# Designing a minibinder against an Oncorhynchus protein

The target is required for excision 1-B domain-containing protein isoform X2, from Oncorhynchus, possibly a single domain of it.

Target sequence: MVPTDFQTLVHRFYAVQAERVEAYRLFDEGHEAYLRTGPHYDFDHYRQLVHEITQAFCGLSKEVLEIKERLHQDFDRPDLSEHIDKLQKKEKQKLELAMISRIRCVTEELEQIPARPVAL

Starting binder: MSDKEEKEFQKEIQELFDEVIEKLKKLIKENEDSDDDDDVLEKYKKQLEVLLVLKSMAQTLLSSNNN

Co-folded model of the target and the binder:
Amino acid sequence: MVPTDFQTLVHRFYAVQAERVEAYRLFDEGHEAYLRTGPHYDFDHYRQLVHEITQAFCGLSKEVLEIKERLHQDFDRPDLSEHIDKLQKKEKQKLELAMISRIRCVTEELEQIPARPVAL
Amino acid sequence: MSDKEEKEFQKEIQELFDEVIEKLKKLIKENEDSDDDDDVLEKYKKQLEVLLVLKSMAQTLLSSNNN
Repeated sequence: MVPTDFQTLVHRFYAVQAERVEAYRLFDEGHEAYLRTGPHYDFDHYRQLVHEITQAFCGLSKEVLEIKERLHQDFDRPDLSEHIDKLQKKEKQKLELAMISRIRCVTEELEQIPARPVAL
Repeated sequence: MSDKEEKEFQKEIQELFDEVIEKLKKLIKENEDSDDDDDVLEKYKKQLEVLLVLKSMAQTLLSSNNN
């Protein structure tokens, strides 16, 4: 059986979702790895990782918009395009919660910064 | 949820970032005149940089329903 353009679009969407799962994992793991570099925190590595994850989420969103457009215009499937819209709203909510959770983590880390021992 | 409600939630996230950022800026200012807490000051400055990077990420990923 020869693969169709429709099947390719569906596969691309599932690949995007798998890449999102990995991006969230890296976001969580990256923060924990950063905390393990204390007391001399490696912020340069953390900044680069956050930048790369941000760019990955942007690229994935652009790919989803292309898939949605093609399902509607090329395959006359506005029902699937609408379903993707609903999934994208849920994805945005998940990202919002991830940001709130990270703010809470940083706030708690601030409360745990101890005073310096006295130098000899 | 509606576009209006979503923009209000995005605004709340930015306000939460700004609240913690302003608290941290005050901590840095309070510690800049202390000779005996330079490592604490460095940690506060590093955490400020973390918050600024995360705020930028959130602005990029969340702020635009118009992208």

Nothing here rests on measurement; every structure and every effect on binding is predicted.

## 1. L16N

Binder L16, in helix 1, rests against target I103. L16N on the target: a probable wash. Asparagine only grazes I103, so the leucine contact seems dispensable. The starting design remains the incumbent.

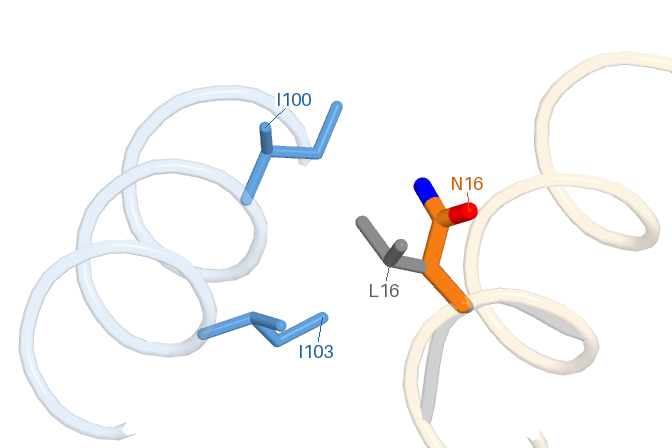
L16N beside target I100 and I103, with the old side chain gray, the new one orange and target residues blue. In every panel, a dashed line is a polar contact in that particular model; the text counts only contacts that most of the models share.

## 2. V53D and L61Q

In binder helix 2, V53 meets target F43, R47 and V50, while L61 meets target T54, F57 and L95. The predicted call is that this pair greatly reduces binding. The mutant cannot be placed reliably on the target. Both changes put polar groups against largely nonpolar surface, and either could be responsible.

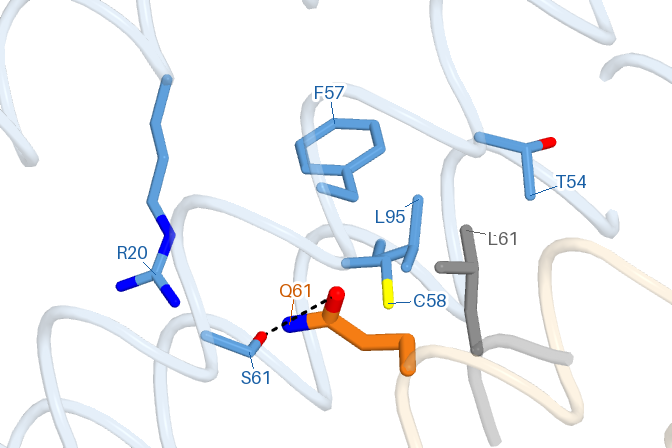
L61Q with target T54, F57, C58 and L95.

## 3. V40I and Q47N

In helix 2, V40 touches target I113, and Q47 hydrogen-bonds to target E109 and touches L110. Probably, these changes leave the binder holding the target about as tightly. Isoleucine keeps the I113 contact, while asparagine keeps the hydrogen bond and trades L110 for V106. Similar chemistry plausibly does similar work, and the incumbent stays.

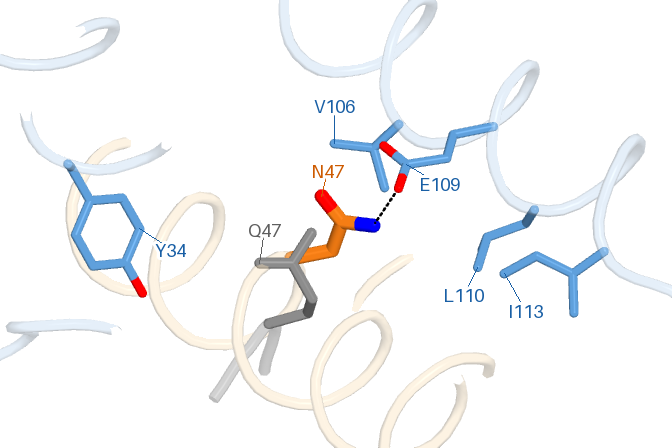
Q47N with target V106, E109 and L110.

## 4. K43R

Binder K43, in helix 2, lies against target Y41 and I113. Set against the incumbent, the K43R mutant is predicted to bind tighter. Arginine keeps both contacts and adds a hydrogen bond to Y41, probably helped by its longer reach and additional donors. Binder L27 also gains contact with target L110, while Q47 loses it. This mutant becomes the incumbent.

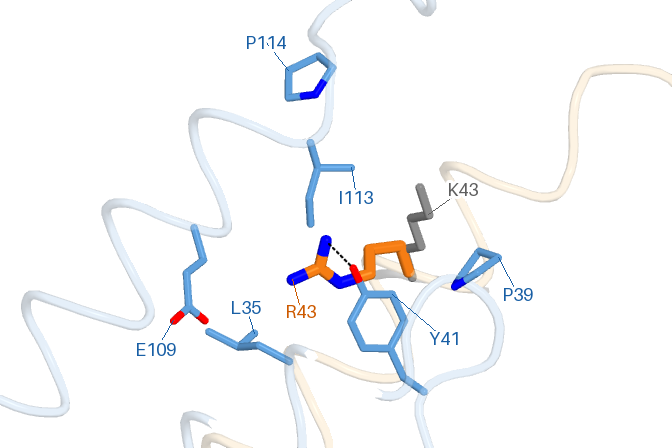
K43R with target Y41, E109 and I113.

## 5. N66Y

Binder N66, in the C-terminal tail, has no lasting target contact. The binding outlook for N66Y is likely neutral. Tyrosine reaches target Q88, but a contact from a presumably mobile tail may be worth little. The change is not kept.

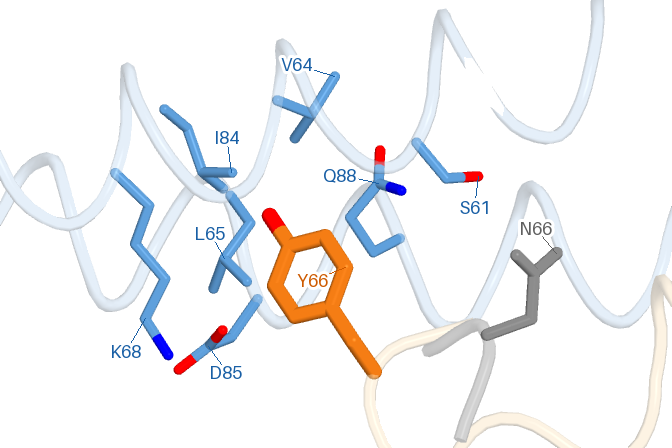
N66Y near target S61, D85 and Q88, with the old binder laid onto the new pose.

## 6. L51K

Binder L51, in helix 2, sits against target V106. L51K on the target: a probable severe impairment. Lysine still touches V106 and hydrogen-bonds to the backbone of target I103, but binder R43 loses its Y41 bond and I113 contact. One hydrogen bond likely cannot repay the cost of placing a charge in nonpolar surroundings.

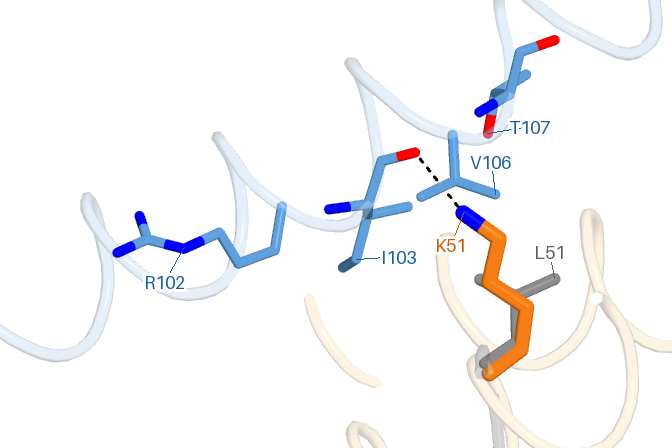
L51K with target R102, I103, V106 and T107.

## 7. E6G and K46S

Binder E6, in helix 1, lies near the like-charged target E96. K46, in helix 2, hydrogen-bonds to the backbone of target Y41. Together, the changes are predicted to reduce binding. Glycine makes no steady contact, serine touches Y41 but bonds to target Y34, and binder R43 also loses its Y41 bond. Weaker anchoring at Y41 or glycine's destabilizing effect on a helix could explain this.

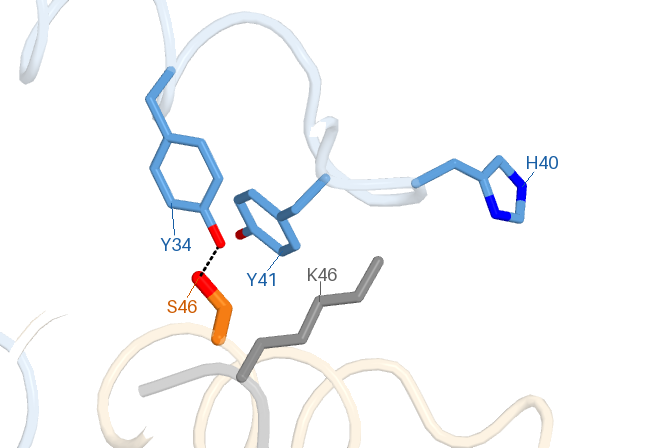
K46S with target Y34, H40 and Y41.

## 8. I13T and L61K

Binder I13, in helix 1, contacts target E96 and I100, and L61 contacts target T54, F57 and L95. Probably, the pair leaves the binder holding the target far less tightly. No dependable binding arrangement emerges. Both mutants that make position 61 polar fare badly, which suggests a need for a hydrophobic residue, although each carries a second change.

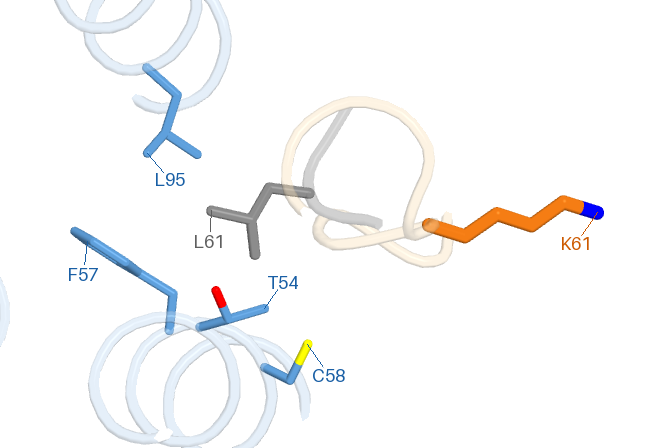
L61K with target T54, F57 and L95, the mutant laid onto the earlier design's pose.

## 9. E6S and N66Y

Binder E6 sits near target E96, and N66 has no steady partner. Mutant and incumbent are predicted to bind about the same. Serine hydrogen-bonds to target K92, and tyrosine now touches target C58. Relieving the like-charge pairing apparently gains little, and neither change is kept.

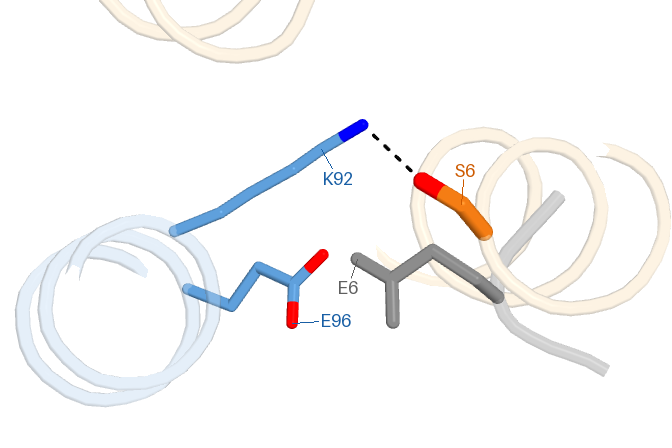
E6S with target K92 and E96.

## 10. Y44I

Binder Y44, in helix 2, covers target L110 and I113. The binding outlook for Y44I is likely strongly negative. Isoleucine loses L110 and only brushes I113, while binder R43 and K46 loosen their hold on target Y41. Hydrophobicity alone seems insufficient here; the ring's breadth and reach probably matter.

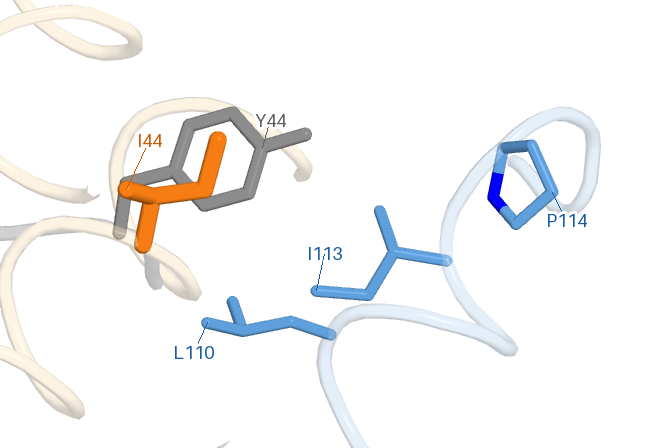
Y44I with target L110, I113 and P114.

## 11. F9R and D36G

Binder F9, in helix 1, lies against target E96 and I100. D36, in the loop between the helices, has no steady target contact. F9R with D36G on the target: a probable improvement. Arginine gives up I100 but forms a salt bridge with E96, and binder E6 now pairs with target K92. Better charge matching is a plausible cause, though G36, still without contacts, might ease the turn. Both changes enter the incumbent.

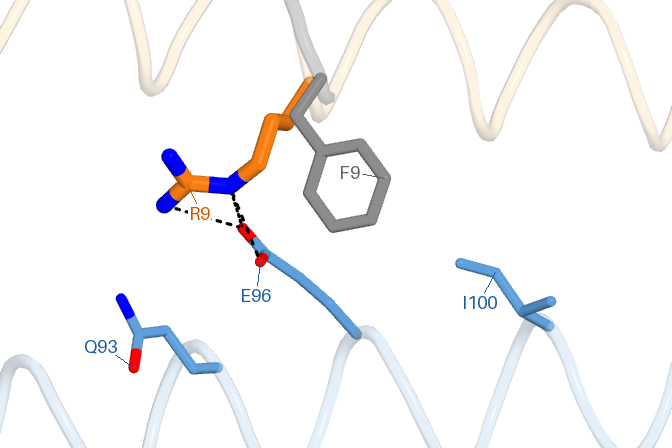
F9R with target Q93, E96 and I100.

## 12. M1Q and N66Y

At the binder's ends, M1 has no steady contact and N66 skims target S61. The predicted call is that these changes do little to binding. Glutamine finds no partner, while tyrosine settles against target C58 and S61. Tail contacts again seem to add little, and the incumbent stands.

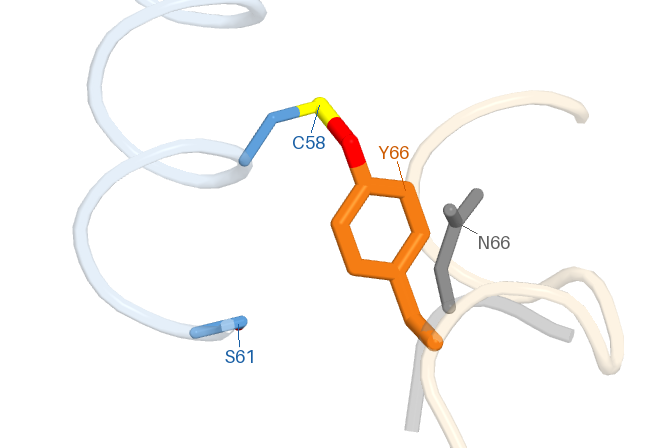
N66Y with target C58 and S61.

## 13. L54F

Binder L54, in helix 2, fits against target F27 and R102. Probably, L54F leaves the binder holding the target much less tightly. The ring additionally reaches target H31 and Y46, but binder K46 loses its Y41 bond, M57 loses target I53, and K23 loses a salt bridge with target E111. The extra bulk may push the binder out of register.

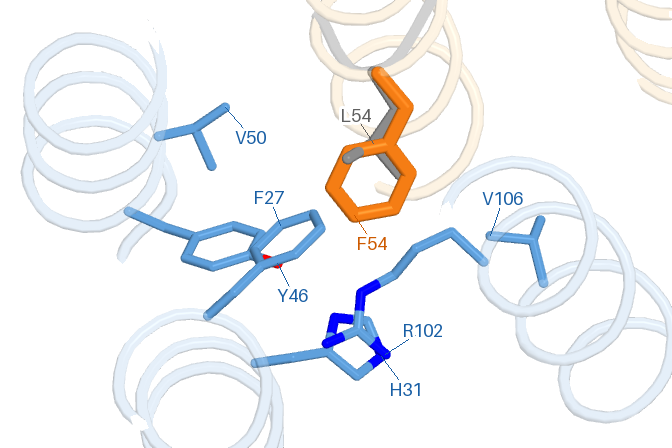
L54F with target F27, H31, Y46 and R102.

## 14. E6P and N67E

Binder E6 forms a salt bridge with target K92, and the terminal N67 has no steady contact. Compared with the incumbent, this mutant is expected to bind about equally. Proline scarcely reaches K92, and glutamate finds no partner. The bridge thus appears dispensable, and proline may be tolerated because it sits early in the helix. Neither change is kept.

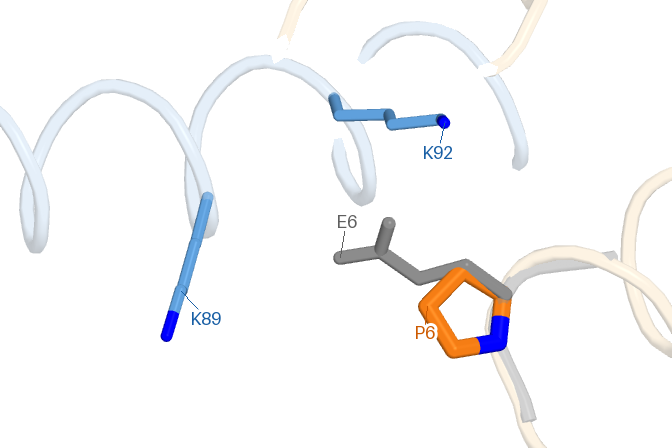
E6P with target K89 and K92.

## 15. R9Y and A58V

Binder R9 pairs with target E96, and A58, in helix 2, touches target M99. The binding outlook for the pair is likely negative. Tyrosine contacts E96 and I100 without a salt bridge. Valine keeps M99, but binder L62 loses its backbone hydrogen bond to target K92. Lost charge pairing and crowding by valine are both possible causes.

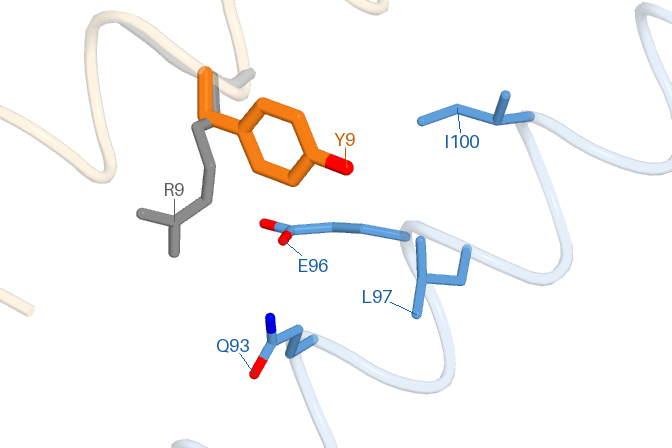
R9Y with target Q93, E96, L97 and I100.

## 16. M1Q

The binder's N-terminal M1 makes no lasting target contact. M1Q on the target: a probable wash. Glutamine makes none either, so this position is likely too remote to matter. The incumbent is retained.

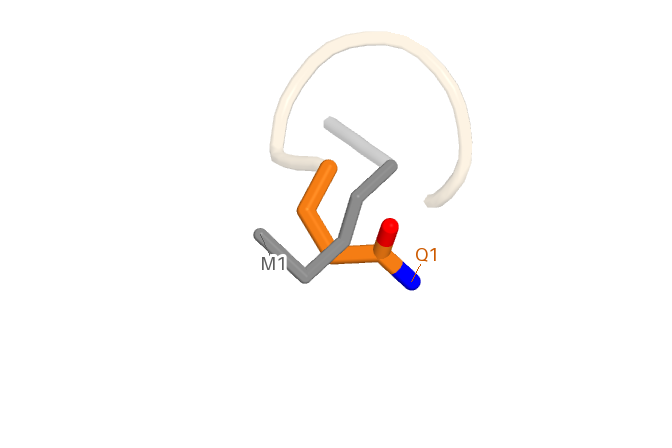
M1Q, with no target residue close enough to be drawn.

## 17. F17I and L27S

In helix 1, F17 contacts target I103 and L27 contacts target L110. The prediction is that these changes reduce binding. Isoleucine keeps I103, but serine loses L110. Binder K23 also loses its bridge to target E111, M57 loses target I53, and A58 loses target M99. The smaller side chains may support the interface less well, though their shares cannot be separated.

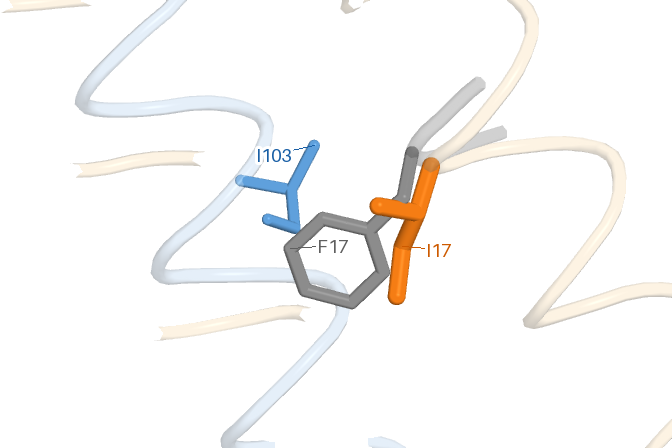
F17I with target I103.

## What the target wants

The best design is mutant 11, which carries K43R, F9R and D36G. It has a confidently modelled interface and is predicted to bind better than the start.

Final binder: MSDKEEKERQKEIQELFDEVIEKLKKLIKENEDSDGDDDVLERYKKQLEVLLVLKSMAQTLLSSNNN

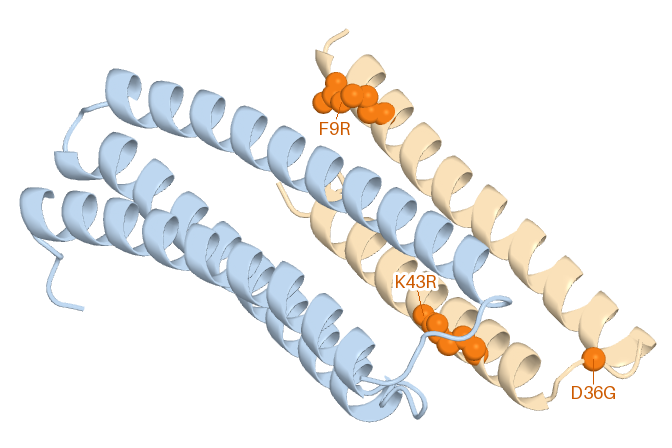
The final complex, with the target pale blue, the binder pale orange and side chains that differ from the start as orange spheres.

The predictions favor a closely fitted hydrophobic face on binder helix 2. Single changes support a broad ring at 44 against target L110 and I113, leucine at 51 against target V106, and leucine rather than phenylalanine at 54 against target F27. Paired changes suggest keeping binder I13, F17, L27, V53 and L61 nonpolar. Binder V50, M57 and L62 also make broad contacts but are untested.

Around this core, the predictions favor arginine at binder position 43, bonded to target Y41. Less certainly, they favor lysine at 46 beside it and arginine at 9 opposite target E96. The changes tried at binder position 16 and the chain ends make little predicted difference. The things to avoid are charge on the hydrophobic face, a shorter side chain at 44 and extra bulk at 54, even when a change adds contacts.